# Shaping a minibinder against RsfS

The surface this binder covers on RsfS, a ribosomal silencing factor from Bacillales, is made of strands, a neighbouring helical stretch and flanking loops. It offers aromatic and aliphatic side chains, with acidic residues around the edge. The binder is a 94-residue miniprotein.

Target sequence: MTLDLVEVAKLAVQAAEEKKAVRPVILDIQGLSVIADYFVIASGHSEKQVQSIATGVKDSLEEAGVHVRGVEGYDQGRWVLIDAGDVVIHIFHRDERDFYDLERLWGDAKTVGVQ

Starting binder sequence: HKKKLSPAEAARRRKRQIDALRLLLKKAKENGGNGKVRVDKQFFKTNFTDKSDPGMYDVYEYLSEKFAEAADSGNGYFVYLTIEELEDLLKLLQ

Co-folded model of the target and the binder:
Amino acid sequence: MTLDLVEVAKLAVQAAEEKKAVRPVILDIQGLSVIADYFVIASGHSEKQVQSIATGVKDSLEEAGVHVRGVEGYDQGRWVLIDAGDVVIHIFHRDERDFYDLERLWGDAKTVGVQ
Amino acid sequence: HKKKLSPAEAARRRKRQIDALRLLLKKAKENGGNGKVRVDKQFFKTNFTDKSDPGMYDVYEYLSEKFAEAADSGNGYFVYLTIEELEDLLKLLQ
């Protein structure tokens, strides 16, 4: 059974929460971008926690049959981008999340409730 | 399927790139910026890969080439953009 895209985003949030990620959110960017339909944004307190969150997310998505096309920034642990096609996951070190302000740049996106 | 972009949707996407370039320009002008700003590859991939009109295509081509040159020099994680480069990129979208 193939997960729909919002379920992929929610799985990423679950995996991030298992690694104690801070404030995971899902942005619904359908119609706002040609590159994806959802962003997942979360943060960790340290570079090592960011790497741990990113690994957890990637592994959970792959176990569910979601193809991960690429990972950027893993080695630095400051901003890891996991490209799962129509769902893109951003794991920030907490100090970097506000600097790039993606949530503001994409502020016309609706948030998806995670529960 | 994302091919049928209304004029209003196209304008919103272009405006988002303008806003992203203005954010970078503000940072390049702040103290400690020394007239340039670091742009991570993730920021490029997230905000500047929409090629749906000629201006956005030109911004994409410029930044893509900067990252390709950085990768050839052994560090493709980020590039620096100057105030002048950012102002020139903004002209492509305005």
């Amino acid at each position: 059974m193939t997960l729909d895209l919002v379920e992929v985003a929610k799985l990423a949030v679950q995996a991030a929460e298992e690694k104690k990620a801070v404030r995971p959110v899902i942005l619904d960017i359908q119609g706002l971008s040609v590159i994806a339909d959802y962003f997942v944004i979360a943060s960790g307190h340290s570079e090592k926690q960011v790497q741990s969150i990113a690994t957890g997310v990637k592994d959970s998505l792959e176990e569910a049959g979601v193809h991960v096309r690429g990972v950027e920034g893993y080695d630095q642990g400051r901003w890891v981008l996991i490209d799962a096609g129509d769902v893109v996951i951003h794991i920030f070190h907490r100090d970097e999340r506000d600097f790039y302000d993606l949530e503001r740049l994409w502020g016309d996106a609706k948030t998806v409730g995670v529960q | 399927h994302k091919k049928k972009l209304s004029p209003a949707e196209a304008a919103r996407r272009r405006k988002r790139q303008i806003d992203a370039l203005r954010l970078l320009l503000k940072k390049a002008k702040e103290n400690g910026g020394n007239g340039k700003v670091r742009v991570d590859k993730q920021f490029f991939k997230t905000n500047f890969t929409d090629k749906s009109d000629p201006g956005m295509y030109d911004v994409y081509e410029y930044l893509s080439e900067k990252f390709a040159e950085a990768a050839d020099s052994g560090n493709g994680y980020f590039v620096y953009l100057t105030i002048e480069e950012l102002e020139d990129l903004l002209k492509l979208l305005q």

All structures and outcomes here come from computer prediction, with nothing measured in the lab.

At the start, the binder's first helix lies along the target's Leu32, Leu105 and Phe99. Its second helix faces the target's Phe39, Glu72, Trp79, Leu81, His90, Leu102 and Trp106, and a short binder strand meets the target's Tyr100. Every swap is in the binder, and each variant is built from and compared with the working design, the highest-ranked sequence up to that point.

## The second helix and the target's central surface

F43Y leaves predicted affinity about the same. The binder's Phe43 rests against the target's Trp79, Tyr100 and Leu105. Tyrosine keeps the aromatic partners but loses Leu105, and binder Lys27 drops its hydrogen bond to the backbone of target Phe99. Keeping the ring is apparently enough here, and Phe43 stays.

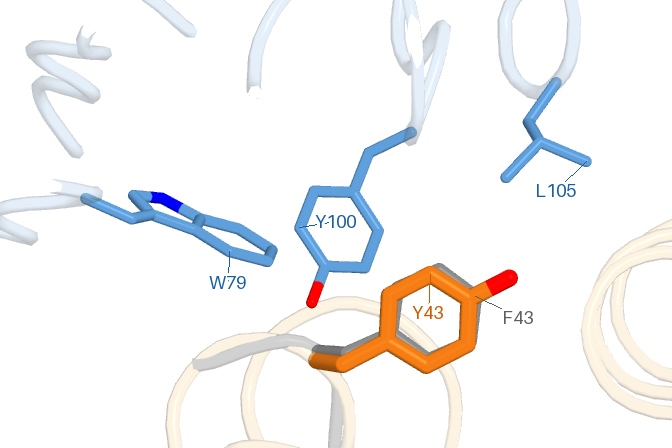
F43Y beside Trp79, Tyr100 and Leu105, with the old side chain gray, the new one orange and target residues blue. In every panel, a dashed line is a polar contact in that particular model; the description keeps to bonds found in a majority of the models.

Together, R13N, T46D and Y77S make predicted binding far weaker. Binder Arg13 had touched the target's Leu32 and Ser33 and hydrogen-bonded to the Leu32 backbone, Thr46 had nestled against the target's Phe39, His90 and Leu102, and Tyr77 had only grazed target Gln76. The variant has no reliable placement. Burying a charge at position 46 is a plausible cause, but the swaps cannot be separated.

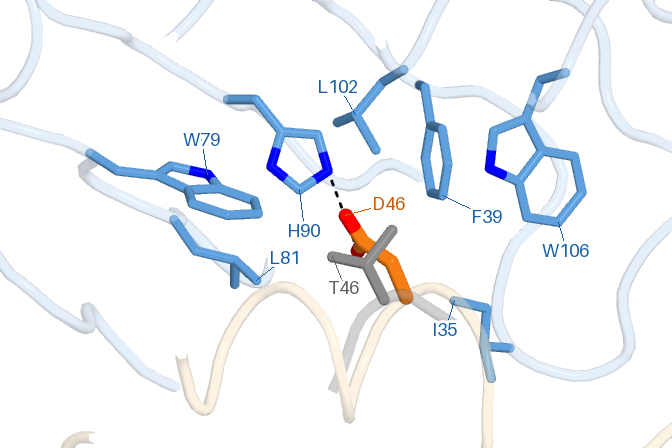
T46D among target residues including Phe39, His90 and Leu102.

The variant with R16F, T46W and N47F ranks far lower, and its docking is uncertain. It removes binder Arg16's hydrogen bonds to the target backbone and salt bridge to target Asp108, along with binder Asn47's hydrogen bond to target Trp106. Large rings may crowd the surface while supplying none of these interactions, though no single swap can be blamed.

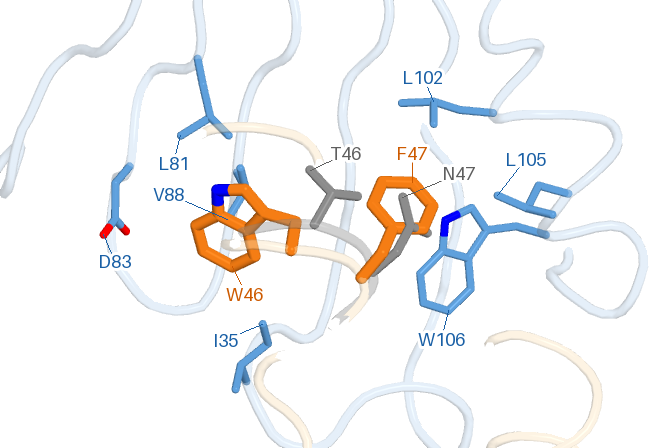
T46W and N47F near the target's Ile35, Leu81, Leu102 and Trp106.

## The first helix and the binder's loop

A20I is predicted to impair binding. Alanine and isoleucine both touch the target's Leu105, so the larger side chain finds no new partner. Meanwhile binder Arg16 and Lys27 lose their hydrogen bonds to the backbones of target Leu105 and Phe99, respectively. The branched side chain may hold the helix slightly away from the surface.

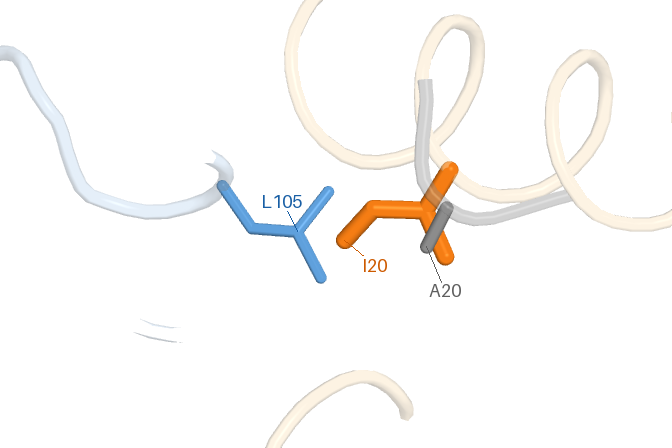
A20I next to the target's Leu105.

With D50N, the ranking hardly moves. Binder Asp50, in a loop, touches the target's Val34, whereas asparagine has no lasting partner. Elsewhere, binder Glu9 reaches target Gly31, binder Asp40 comes near the like-charged target Glu96, and binder Arg16 loses its bond to the target's Leu105 backbone. The Val34 contact seems dispensable, and the working design stays as it is.

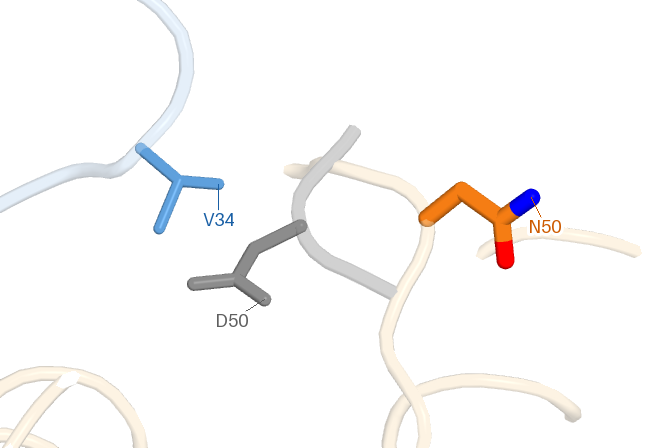
D50N beside the target's Val34.

Combining R16L, D19I and K41Y is expected to reduce affinity. Binder Ile19 and Tyr41 make fuller contact with the target's Leu105 and Glu72, respectively, though binder Ala20 loses Leu105. Leucine at 16 keeps only target Trp106, giving up arginine's contact with Leu105, its backbone hydrogen bonds and the Asp108 salt bridge. Those losses may outweigh the added nonpolar contact, but R16L is not tested alone.

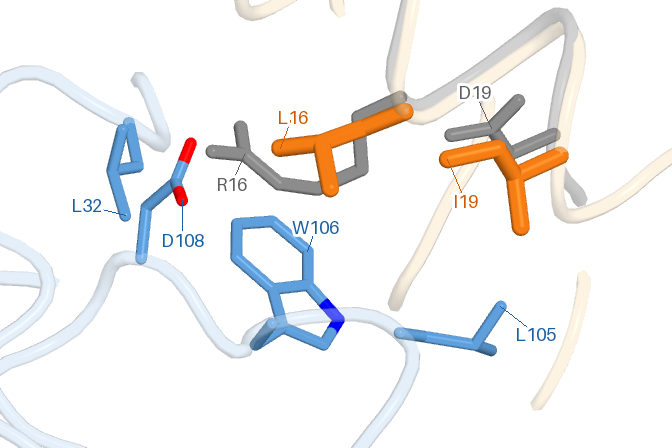
R16L and D19I with the target's Leu32, Leu105, Trp106 and Asp108.

## The target's Phe39 pocket and Glu72 edge

T46N alone sharply decreases predicted affinity. Threonine fits against the target's Phe39, His90 and Leu102, while the asparagine variant cannot be placed with confidence. The residues are similar in size, but asparagine replaces a branched, methyl-bearing side chain with a polar amide. This suggests a pocket sensitive to both shape and polarity.

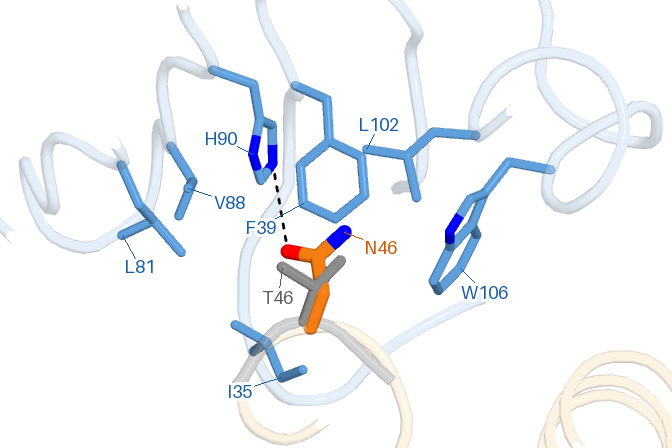
T46N surrounded by target residues including Phe39, His90 and Leu102.

T46R also ranks far lower, again without a dependable binding position. Arginine is long and charged, so it would probably be difficult to accommodate where threonine meets the target's Phe39, His90 and Leu102.

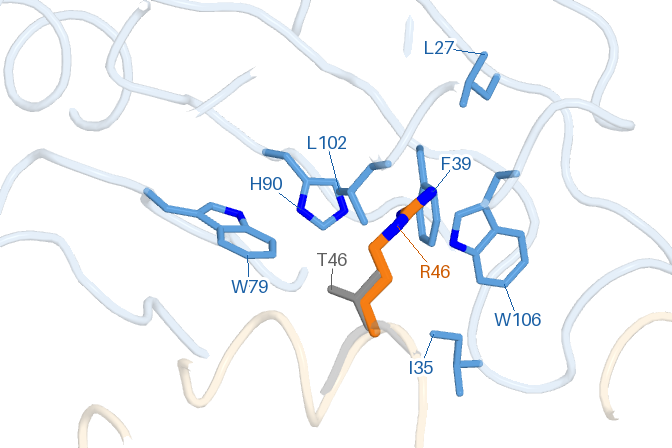
T46R laid onto the earlier design's pose, near the target's Phe39, His90, Leu102 and Trp106.

Predicted binding is much weaker when D19E, Q42M and K45R come together. The swaps look mild, yet no trustworthy complex emerges. Binder Asp19 had only brushed target Leu105, and Lys45 had formed a salt bridge with target Glu72. Binder Gln42 had touched the target's Glu72, Trp79 and Leu81 and hydrogen-bonded to the Trp79 backbone. Methionine lacks glutamine's amide, which may matter, but the cause remains unresolved.

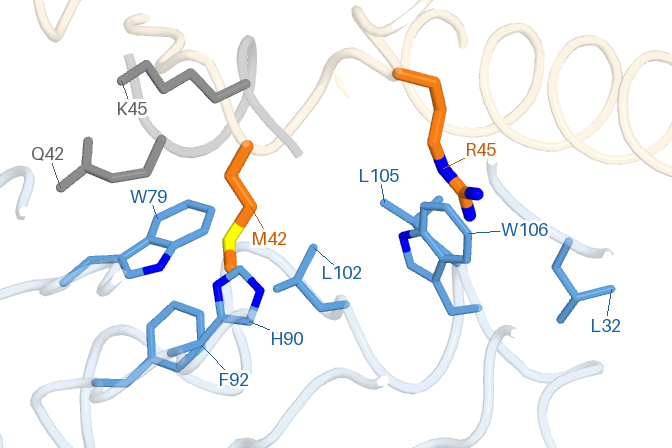
Q42M and K45R laid onto the earlier design's pose, with target residues including Trp79, His90 and Leu102.

K45L increases predicted affinity. Leucine gives up the salt bridge to the target's Glu72 but still lies against that residue, and binder Lys41, one helical turn away, takes over the charge pairing. The binder thus appears to keep the salt bridge while adding a nonpolar side chain that favors helices. K45L enters the working design.

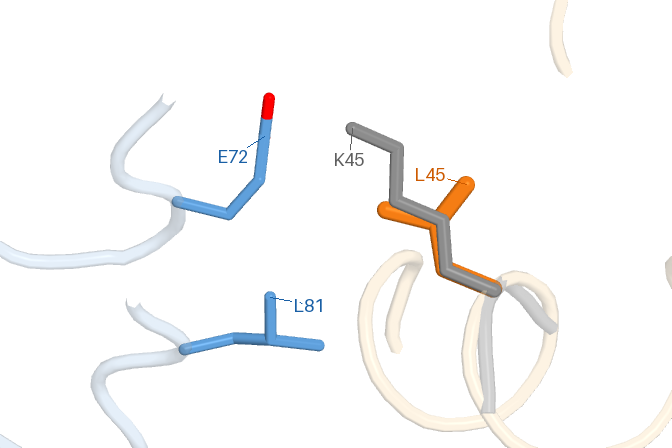
K45L near the target's Glu72 and Leu81.

## Around the rim of the interface

K27V is predicted to weaken binding. Both side chains touch the target's Phe99, but only lysine can hydrogen-bond to its backbone. That bond also disappears with F43Y at no evident cost, so valine's shorter reach or poorer fit in a helix may contribute.

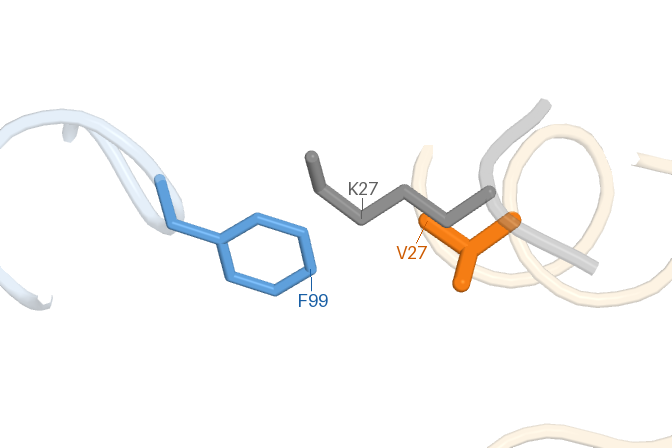
K27V against the target's Phe99.

A variant carrying R13H, K41F and T46Q ranks far lower. It nonetheless gains contacts: binder His13 adds target Val34 and a hydrogen bond to the Leu32 backbone, while binder Gln46 exchanges target Leu102 for Leu81 and hydrogen-bonds to His90. However, binder Phe41 cannot keep the salt bridge to target Glu72, and binder Asn47 loses its bond to target Trp106. The new contacts apparently fail to compensate, though the blame cannot be assigned to one swap.

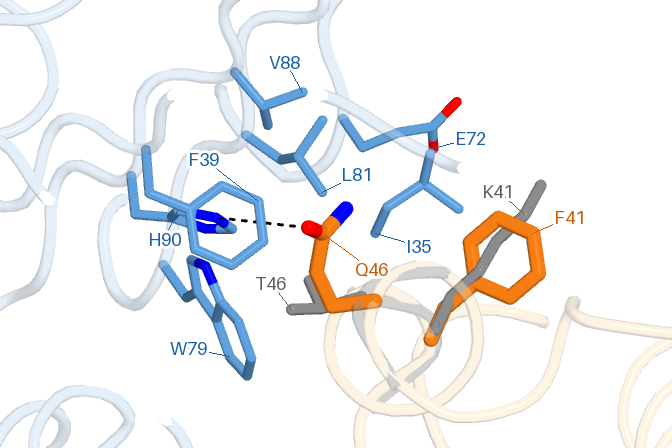
T46Q and K41F with target residues including Phe39, Glu72, Leu81 and His90.

K3R makes no appreciable difference to predicted binding. Neither side chain holds a persistent contact with the target from this loop near the binder's N-terminus, and the charge is unchanged. Lys3 is retained.

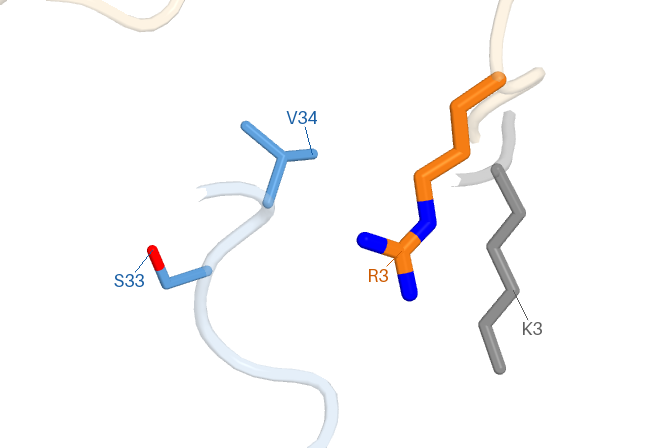
K3R near the target's Ser33 and Val34, with the old binder laid onto the new pose.

## Along the target's Trp79, Tyr100 and Trp106

Predicted affinity decreases with Q42P. Proline still touches the target's Trp79 and Leu81, but loses Glu72 and the hydrogen bond to the Trp79 backbone. Binder Tyr77 picks up a bond to that backbone and contacts with target Gly73 and Gln76, apparently without making up the difference. Proline may also strain the second helix.

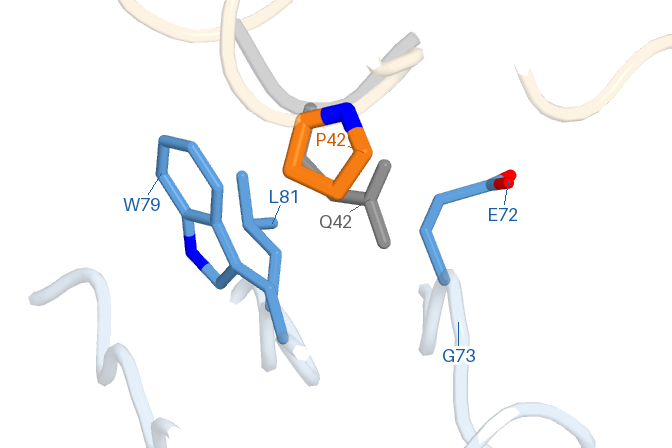
Q42P with the target's Glu72, Gly73, Trp79 and Leu81.

N47D is expected to reduce affinity greatly. Asparagine hydrogen-bonds to the target's Trp106, whereas aspartate only skims Leu102, Leu105 and Trp106. Target Leu102 also loses binder Thr46 and meets Phe43 instead. Since the shape barely changes, the likely problem is a negative charge against a nonpolar patch, where it would have to shed water.

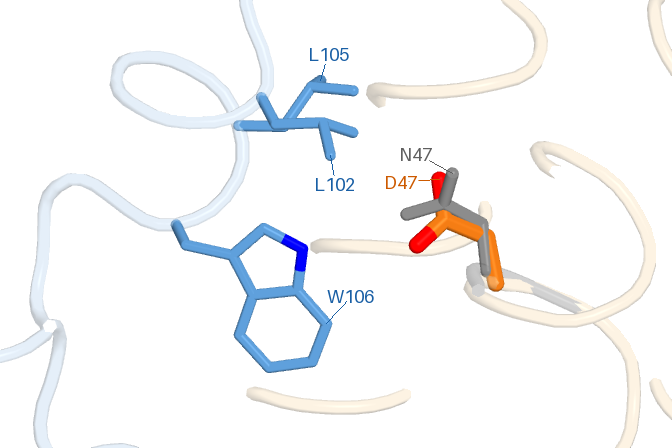
N47D facing the target's Leu102, Leu105 and Trp106.

D40P is predicted to improve binding. At the end of the binder's strand, Asp40 hydrogen-bonds to the target's Tyr100 but also sits near the negatively charged Glu96. Proline gives up the bond, removes that repulsion and rests against both Tyr100 and Trp79 of the target. Its rigid ring may also steady the turn into the second helix. The working design now carries K45L and D40P.

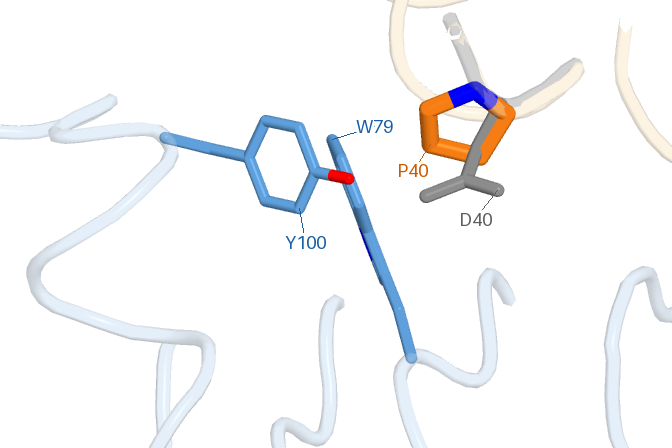
D40P against the target's Trp79 and Tyr100.

The combination of R38K, T49S and S52Q ranks higher. Binder Arg38 had only grazed the target's Tyr100, while Lys38 hydrogen-bonds to it through its own backbone, and binder Val37 gains target Phe99. Position 49 still only brushes target Ile35, position 52 remains out of steady contact, and binder Arg13 loses target Ser33 and its bond to the Leu32 backbone. A better-seated strand could explain the gain, though no swap is isolated. All three join the working design.

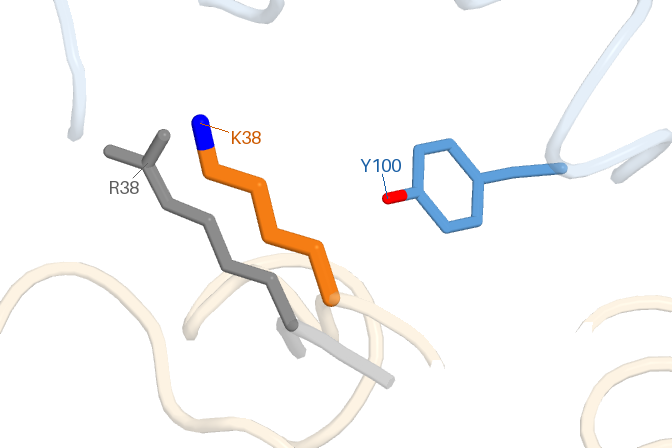
R38K beside the target's Tyr100.

With K3R, Q42P and D50G together, predicted binding is far weaker. The binder shifts on the surface, and Pro42 meets target Phe39 in place of glutamine's partners Glu72, Trp79 and Leu81. Binder Arg3 reaches target Gly31, Gly50 has no stable contact, and binder Arg16 exchanges the target's Leu32 and Trp106 for Arg104 and Gly107. Q42P is a suspect because it ranks lower alone, but that earlier result does not account for the size of this drop.

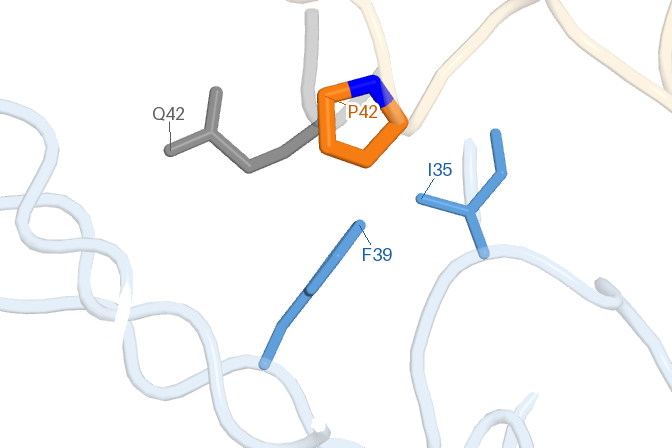
Q42P near the target's Ile35 and Phe39, with the old binder laid onto the new pose.

F43D causes a large decrease in predicted affinity. The ring that bridged the target's Trp79, Tyr100 and Leu105 becomes a short, charged side chain, and the binder no longer has a credible docked position. Since tyrosine is tolerated here, the site seems to need a large, mostly nonpolar surface.

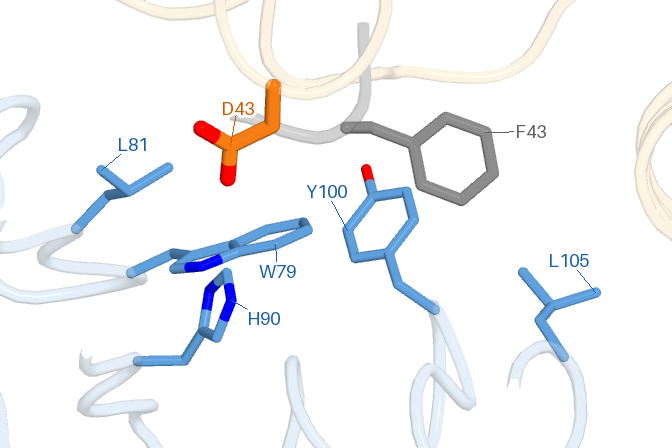
F43D laid onto the earlier design's pose, with target residues including Trp79, Tyr100 and Leu105.

## What RsfS wants from a binder

The best design overall carries R38K, D40P, K45L, T49S and S52Q, and it ranks far higher than the start, with a confidently predicted interface.

Final binder sequence: HKKKLSPAEAARRRKRQIDALRLLLKKAKENGGNGKVKVPKQFFLTNFSDKQDPGMYDVYEYLSEKFAEAADSGNGYFVYLTIEELEDLLKLLQ

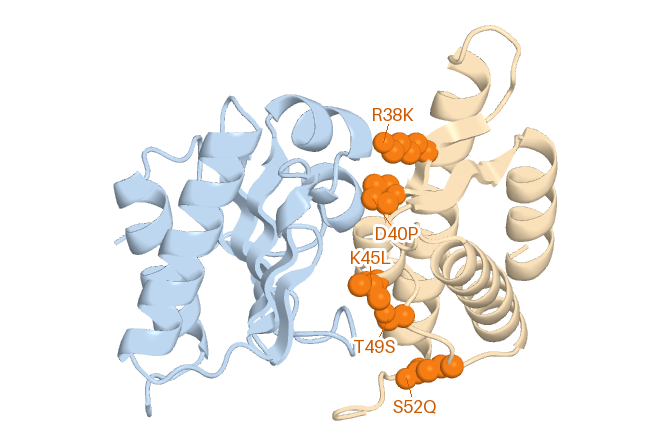
The final complex, with the target pale blue, the binder pale orange and side chains that differ from the start as orange spheres.

The predictions favor an interface anchored by the binder's second helix. Position 43 suits an aromatic ring against the target's Trp79 and Tyr100. Position 46 suits a compact threonine against the target's Phe39, His90 and Leu102, and every variant that replaces it ranks far lower. Neutral amides are favored at 42 and 47, bonding to the target's Trp79 backbone and to Trp106, respectively.

Around this core, the predictions favor proline at binder position 40, leucine at 45 and a lysine at 41 to pair with target Glu72. On the first helix, they favor a small alanine at 20 against target Leu105, lysine at 27 against target Phe99 and, less certainly, arginine at 16 beside the target's Leu32 and Trp106. Binder positions 3 and 50 tolerate conservative swaps.

The predictions argue against negative charge at binder positions 43 and 47 or near target Glu96, against large or more polar side chains at 46, and against proline at 42. Extra contacts alone are not enough, as several variants gain them and still rank lower.